# Side-chain requirements of a minibinder against an actinomycete association-domain protein

## The starting design and its footprint

The starting design was a 79-residue minibinder that laid three helices against its target, a calcium/calmodulin-dependent protein kinase II association-domain-containing protein from Actinomycetes. All structures were predicted, and every judgement of binding was drawn from them without any measurement.

Target sequence: MHKLTVRSIALTAGAIAALTACADPISGVAQDDPPSPEQVGELFDTWNETLATGDPEAVADLYAPDAVLLPTVSNEVRTDRAGIVDYFTGFLPSKPSAVIEQSVVNVLDADSAIDTGVYRFTMNKPEGQEVVDARYTFVYEKRDGKWLIVNHHSSEMPES

Starting design: SEEERRREEIEKVYELLEKIYEENPGSITKGFLEQPRARRYFKKALKLLEKYEENGGKISEIDFRRLLIYREQLIYLLQ

Here is the predicted structure of the unmutated complex.
């Protein structure tokens, strides 16, 4: 059996597995199936990747207009878009990124899910990289076909 | 230069993905891509490497940071 190298696979860009889901969309069904736990995990990936933009407005766009943010490094609960933008305006200059250490997903129904666990942030400070472990909860709700964060709690580990 | 540093980091990503892709008896990577999270980040990293190669070995700052995010997730899952 021939072994493909990762570089040779990358060089075949545009080799779309036309996995056409030639499966036509299910016949006009008005309701969607519940997300899989993996699909909920992709919502975190989007949030984490959006931090890399350095744009607090882009991050805030992932939150519902009525979302509540309880951020790790601020004493203030953020209850509107302006507060969420303010938090990320202060947070994003450190170029934060997170690694999920634990994730437990509870799919509640077709339009709601909870992702709870532990993530580790790496942040760039003048004196070097700083690492912070935090416990998190993301509550997601699908609104008008779009998954939004409606609640996000993040707290440092007690021992940190 | 910054471009040289990014190329060095991208080569490290290639090396990591090669180790993961290789299936050898006794390897710490054995069965690794059977894990849904590992497979997801592997695919995401590979997609960015495809884009990098399509662009003649150039990568935007944002895509570079995303690639490093996937690398760190994979490193963590290998522990």
């Amino acid at each position: 059996m021939h072994k493909l190298t990762v570089r040779s696979i990358a060089l075949t860009a545009g080799a779309i597995a036309a996995l056409t889901a030639c499966a036509d969309p299910i016949s006009g069904v008005a309701q969607d199936d519940p997300p899989s736990p993996e699909q909920v995990g992709e919502l975190f990936d989007t949030w984490n990747e959006t931090l890399a933009t350095g744009d607090p407005e882009a991050v805030a766009d992932l939150y519902a207009p009525d979302a509540v943010l309880l951020p790790t490094v601020s004493n203030e609960v953020r209850t509107d878009r302006a507060g969420i933008v303010d938090y990320f305006t202060g947070f994003l200059p450190s170029k934060p990124s997170a690694v999920i250490e634990q994730s437990v997903v509870n799919v509640l129904d077709a339009d709601s899910a909870i992702d709870t666990g532990v993530y580790r942030f790496t942040m760039n400070k003048p004196e070097g990289q700083e690492v912070v472990d935090a416990r998190y909860t993301f509550v997601y709700e699908k609104r008008d076909g779009k998954w939004l964060i409606v609640n996000h709690h993040s707290s440092e580990m007690p021992e940190s | 230069s910054e471009e040289e540093r990014r190329r060095e980091e991208i080569e490290k990503v290639y090396e990591l993905l090669e180790k993961i892709y290789e299936e050898n008896p006794g390897s710490i990577t054995k069965g690794f891509l059977e894990q849904p999270r590992a497979r997801r980040y592997f695919k995401k990293a590979l997609k960015l490497l495809e884009k990098y190669e399509e662009n003649g070995g150039k990568i935007s700052e944002i895509d570079f940071r995303r690639l490093l995010i996937y690398r760190e997730q994979l490193i963590y899952l290998l522990q």

The binder's first helix lay along the target's N-terminal helix, with Tyr14, Leu17 and Tyr21 covering target Val6 and Ile9, and Glu11 pairing with target Arg7. The second helix reached the same region at one end, and elsewhere presented Arg40, Tyr41 and Lys44 to an acidic target helix bearing Glu38, Glu42, Asp45 and Glu49. The third helix ran from the end of that acidic helix onto the target strand spanning Ser97 to Glu101. Each trial applied one or two swaps to the working design, the best obtained up to that point, and was judged against it.

## The acidic helix and its surroundings

Trial 1, K44I+R65S, was predicted to bind more weakly than the starting design. Lys44 had formed a salt bridge with target Glu49, whereas isoleucine found no lasting partner. On the third helix, Arg65 had hydrogen-bonded to the backbone of target Ala52 and rested against target Lys95, but the short serine only grazed Ala52. Either loss could have been responsible, and neither swap was kept.

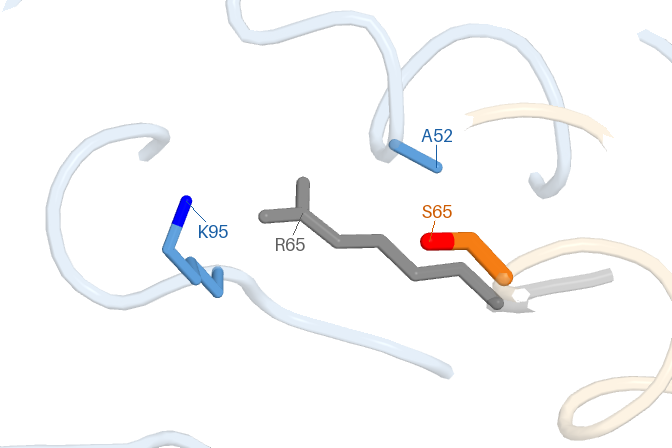
The R65S swap beside target Ala52 and Lys95, with the old side chain in gray, the new one in orange and target residues in blue. Dashes in these pictures mark polar contacts in a single prediction; the text follows the consensus of the predictions, so the two can differ.

With E18K, in trial 2, predicted binding stayed about the same. Glu18, on the first helix, had touched target Thr5 and Val6 and hydrogen-bonded to the Val6 backbone. Lysine held none of these contacts and the binder shifted, which suggested that they were dispensable or that the new pose made up for them. Glutamate was retained.

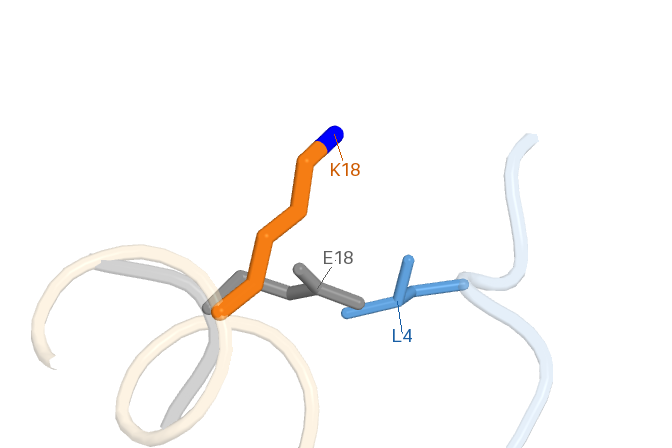
E18K near target Leu4, with the old binder laid onto the new pose.

The conservative swap R37K led to weaker predicted binding in trial 3. From the second helix, Arg37 had reached target Ile100, lying against it and hydrogen-bonding to its backbone. Lysine merely brushed target Glu38, Ile100 and Ser103, and a new salt bridge from binder Glu61 to target Lys95 did not compensate. Positive charge alone apparently could not replace arginine's reach and hydrogen-bonding geometry.

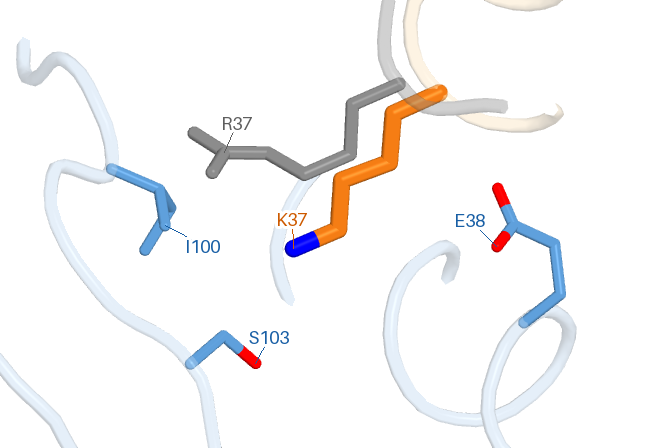
R37K with target Glu38, Ile100 and Ser103.

Trial 4 combined Y41R+K44H and was predicted to bind far more weakly. The swaps removed the hydrogen bond from Tyr41 to target Asp45 and the salt bridge from Lys44 to target Glu49, and the variant could not be placed reliably. Arginine might seem well suited to an aspartate, but it lacks tyrosine's ring, while histidine is shorter than lysine and mostly neutral. Their separate effects remained unknown.

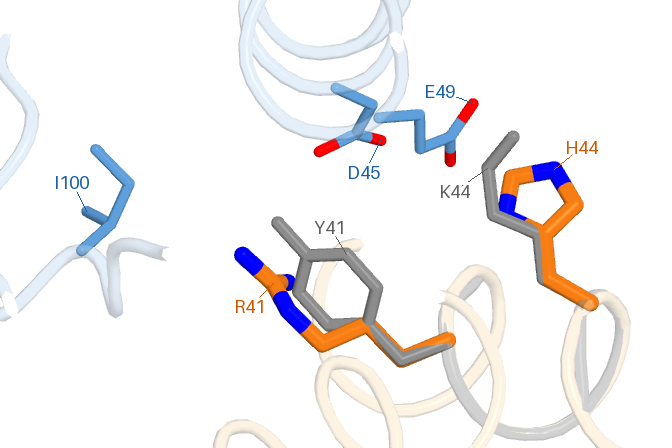
Y41R+K44H laid onto the earlier design's pose, with target Asp45, Glu49 and Ile100.

In trial 5, R37W gave a variant expected to bind more weakly. No dependable pose emerged, so the tryptophan's contacts could not be read. Like lysine before it, the rigid indole probably failed to reproduce the bond between Arg37 and the backbone of target Ile100.

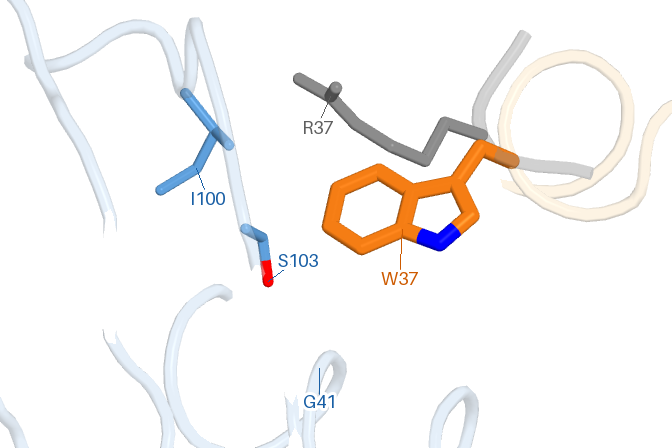
R37W with target Gly41, Ile100 and Ser103.

Weaker binding was also predicted for R40H in trial 6. Arg40 had lain across target Glu42 and formed a salt bridge with target Asp45, whereas the histidine variant's position was uncertain. A short, largely uncharged ring was plausibly a poor substitute among these carboxylates.

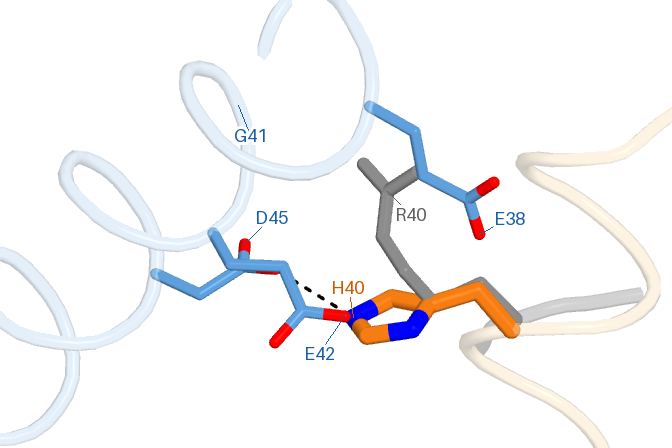
R40H with target Glu38, Gly41, Glu42 and Asp45.

Trial 7, P36H+K44N, was predicted to bind far more weakly. Pro36, at the start of the second helix, had rested on target Glu38, and asparagine could not supply the charge that Lys44 offered target Glu49. The model gave no trustworthy arrangement. Every variant lacking Lys44 had lost ground, although each carried a second swap that might have shared the blame.

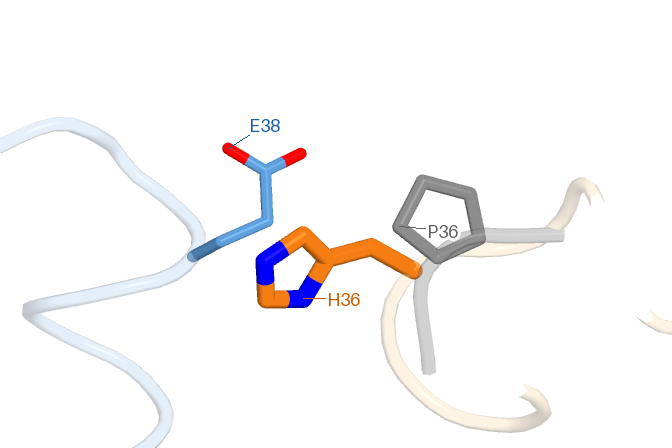
P36H beside target Glu38, with the variant laid onto the earlier design's pose.

E53A+R66K, in trial 8, was predicted to bind more tightly and became the working design. Binder Glu53, on the second helix, had paired with target Arg7 and touched target Leu11, contacts that alanine gave up. On the third helix, Lys66 lay against target Glu49 as arginine had. Elsewhere, binder Glu61 gained a salt bridge to target Lys95, and binder Ile62 met target Ala52. Better seating of the third helix may have explained the gain, but neither swap could be credited alone.

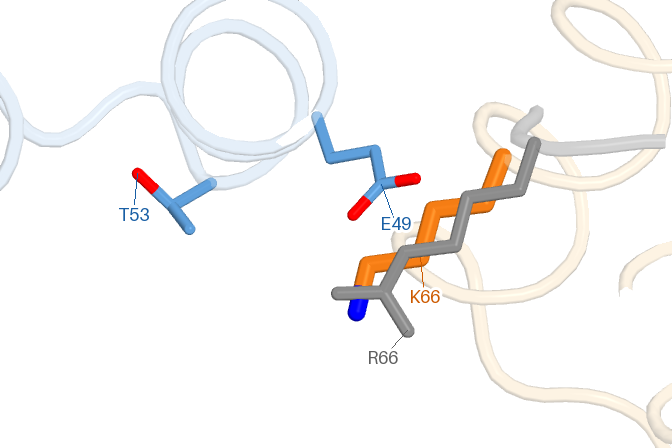
R66K with target Glu49 and Thr53.

## The third helix and the target's N-terminal segment

Against this new working design, I69E was predicted to bind far more weakly in trial 9. Ile69 had fitted against target Asn48 and Ser97, where the acidic helix met the strand, and the glutamate variant had no well-defined placement. A carboxylate there would probably have been partly stripped of water and repelled by nearby target Glu49.

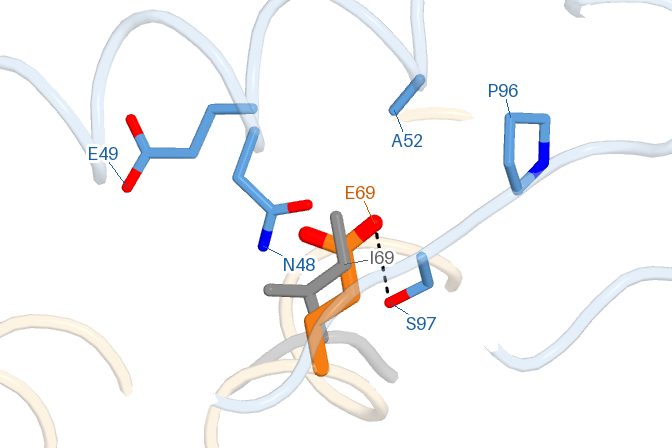
I69E with target Asn48, Glu49, Ala52, Pro96 and Ser97.

Trial 10, L46K, left predicted binding essentially unchanged and was not adopted. The target's N-terminal segment sat differently in the working design than at the start, so that Leu46, on the second helix, now met target Ile16 instead of Ile9 and Ala10. Lysine kept that contact and added target Thr12, while binder Tyr21 picked up target Leu11. The lysine's hydrocarbon stem may have stood in for leucine.

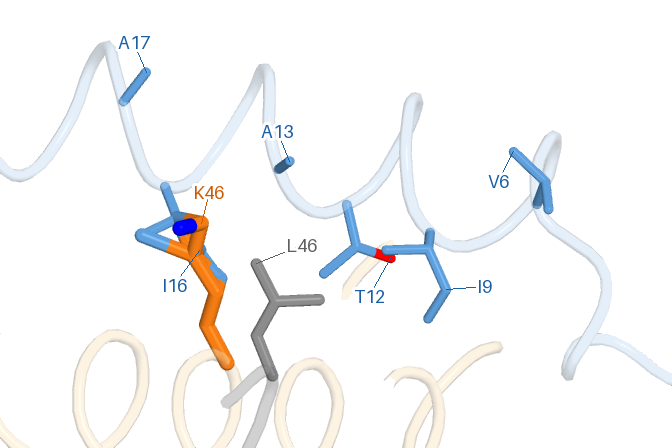
L46K among target residues including Thr12, Ala13 and Ile16.

For E18K+Y70W, trial 11 predicted weaker binding. Binder position 18 had no stable partner before or after, and Trp70 preserved both the packing and the hydrogen bond that Tyr70 had made with target Glu49. The pose moved, however, bringing binder Tyr21 and Phe42 onto target Ile16 and binder Leu46 onto target Ala13, while binder Tyr76 lost a hydrogen bond to the backbone of target Glu101. The larger ring was the likelier cause, although E18K had been neutral only in an earlier background.

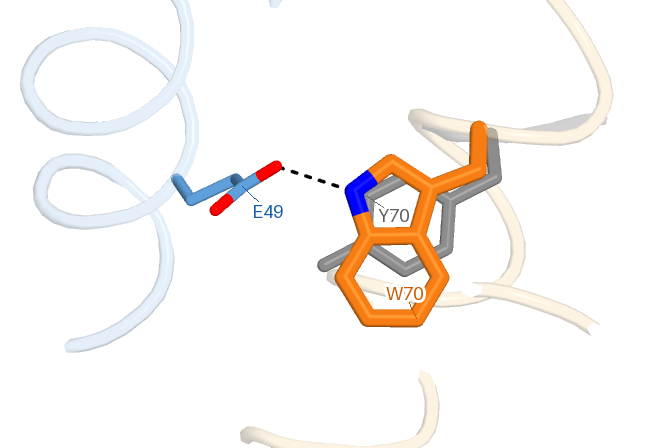
Y70W beside target Glu49.

Trial 12 introduced K66E+I69H, and the modelled binding was far weaker. Glutamate put a negative charge where Lys66 had touched target Glu49, and histidine put a polar ring where Ile69 had met target Asn48 and Ser97. The variant could not be positioned with confidence. The result fitted a preference for an aliphatic residue at binder position 69, though charge repulsion could also have accounted for it.

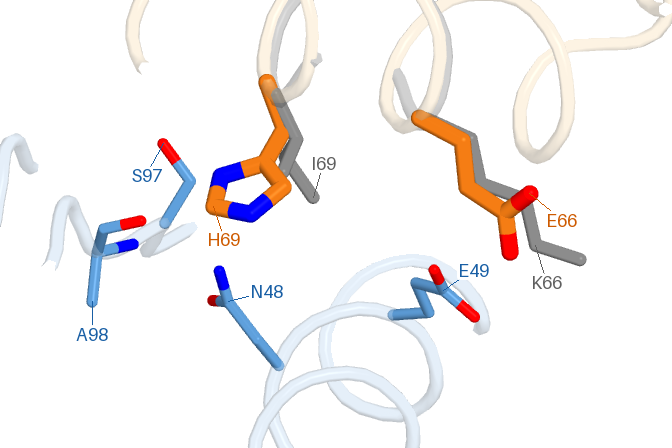
K66E+I69H laid onto the earlier design's pose, with target Asn48, Glu49, Ser97 and Ala98.

L46F+I62L was predicted to bind about as tightly as the working design in trial 13, and was set aside. Phe46 kept the contact with target Ile16 and added target Ala13, while Leu62 covered target Ala52 and Thr53 just as isoleucine had. The pose shifted, and binder Glu61 lost its salt bridge to target Lys95. Both sites appeared to accept another hydrophobic shape, at least in combination.

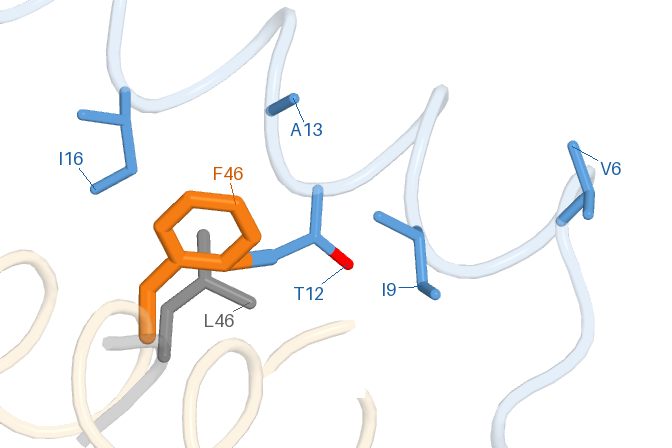
L46F among target residues including Ile9, Ala13 and Ile16.

## The binder's first loop and the edges of the interface

Trial 14, I28F+L49F, made no appreciable difference to predicted binding. In the loop after the first helix, Phe28 touched target Ala18, Leu19 and Cys22, as Ile28 had. Binder Leu49 had lacked a consistent partner, whereas phenylalanine reached target Ser8, and binder Tyr14 gained contacts with target Arg7 and Leu11. Extra contact along this segment again brought no evident benefit, and the working design stood.

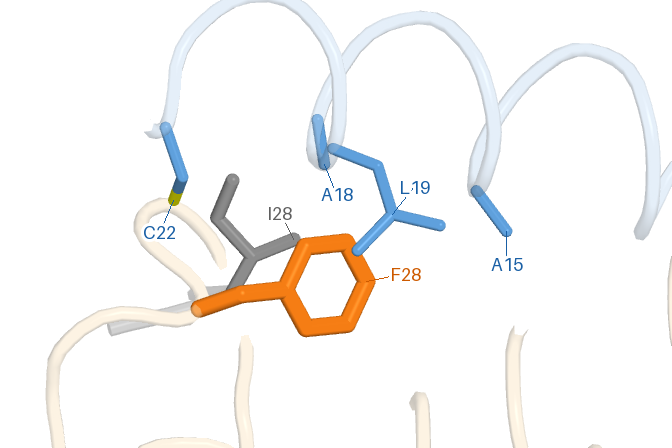
I28F with target Ala15, Ala18, Leu19 and Cys22.

The prediction was similarly level for K43H in trial 15. Lys43, on the second helix, had only skimmed target Ala23, and histidine settled against target Thr20. Unlike its neighbour Lys44, this lysine had no salt bridge to the target to lose, which may have explained the tolerance. The swap was not carried forward.

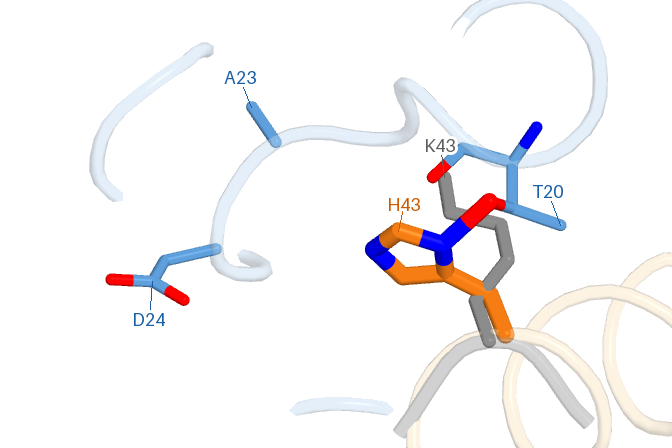
K43H with target Thr20, Ala23 and Asp24.

In trial 16, K43R+R65E was predicted to bind far more weakly. Arg43 remained peripheral, with glancing contacts to target Cys22 and Glu42. In the working design, Arg65 had donated hydrogen bonds to the backbone of target Ala52, Lys95 and Pro96. Glutamate, which cannot donate to backbone carbonyls, scarcely reached Ala52, and binder Ile62 and Ile69 lost touch with target Ala52 and Asn48, respectively. These changes pointed to R65E, in keeping with trial 1, although it was never tested alone.

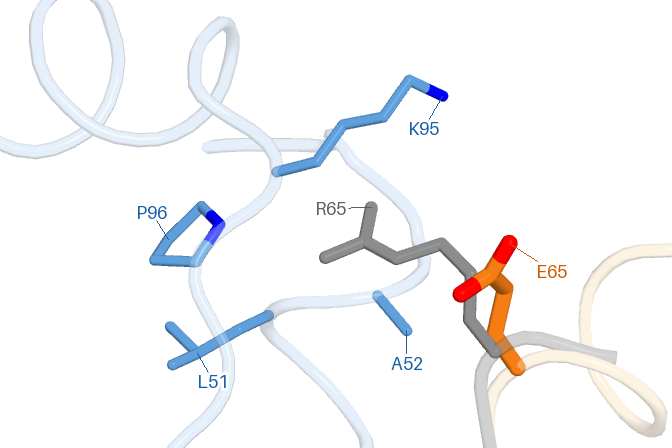
R65E with target Leu51, Ala52, Lys95 and Pro96.

T29D, in trial 17, was predicted to bind more tightly and was kept. Neither threonine nor aspartate at this loop position made a persistent contact with the target. The pose shifted so that binder Glu18 met target Val6, Leu46 returned to target Ala10 and Gln73 lay against target Ile100, while Tyr76 lost its hydrogen bond to the backbone of target Glu101. Aspartate may have influenced the loop's shape, but no direct contact explained the gain.

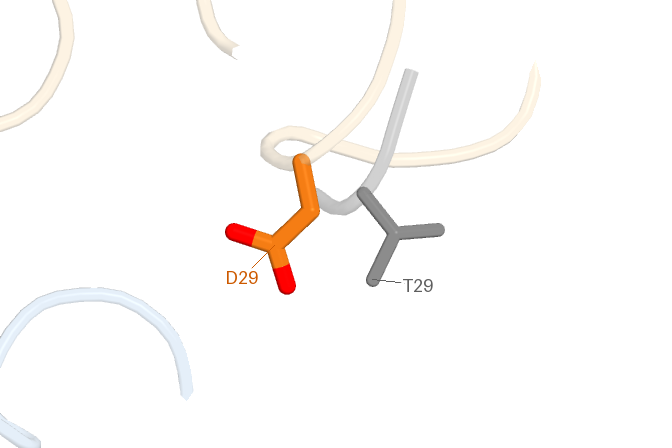
T29D, with no target residue close enough to be drawn.

## The interface as a whole

The best design overall carried T29D+E53A+R66K. It was predicted to bind far more tightly than the starting design, and its interface was modelled with confidence.

Final design: SEEERRREEIEKVYELLEKIYEENPGSIDKGFLEQPRARRYFKKALKLLEKYAENGGKISEIDFRKLLIYREQLIYLLQ

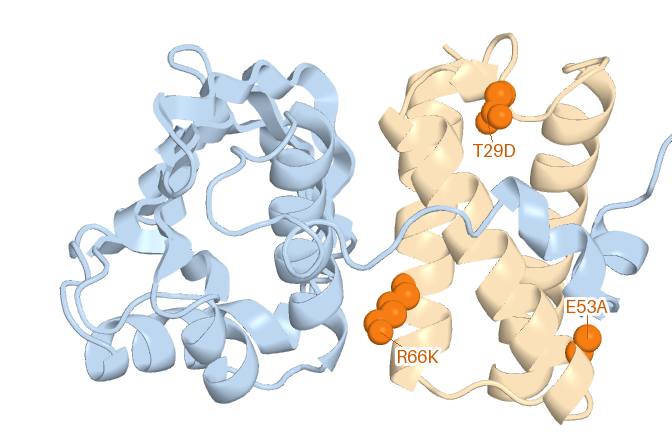
The whole final complex, with the target in pale blue, the binder in pale orange and side chains that differ from the start as orange spheres.

The predictions favored a binder that met the target's acidic helix with positive charges and hydrogen-bond donors. In the final design, Arg40 paired with target Glu38 and Asp45, Tyr41 bonded to target Asp45, and Lys44, Lys66 and Tyr70 gathered around target Glu49. Arginine was preferred at binder position 37, against target Ile100, and apparently at position 65, where it reached exposed backbone. Aliphatic Ile69 suited the junction of helix and strand, flanked by a hydrophobic residue at binder position 62 and by the untested Gln73 and Tyr76. Aspartate was favored at binder position 29, as was Ala53 in combination with Lys66.

Binder positions 18, 28, 43, 46 and 49 each tolerated a swap, and added bulk toward the target's N-terminal segment earned no predicted advantage. The predictions argued against acidic residues at binder positions 65, 66 and 69, shorter or neutral replacements for the basic residues facing the acidic helix, and tryptophan at position 37 and possibly 70. Of these cautions, those at positions 37, 40 and 69 rested on single swaps and were the best supported.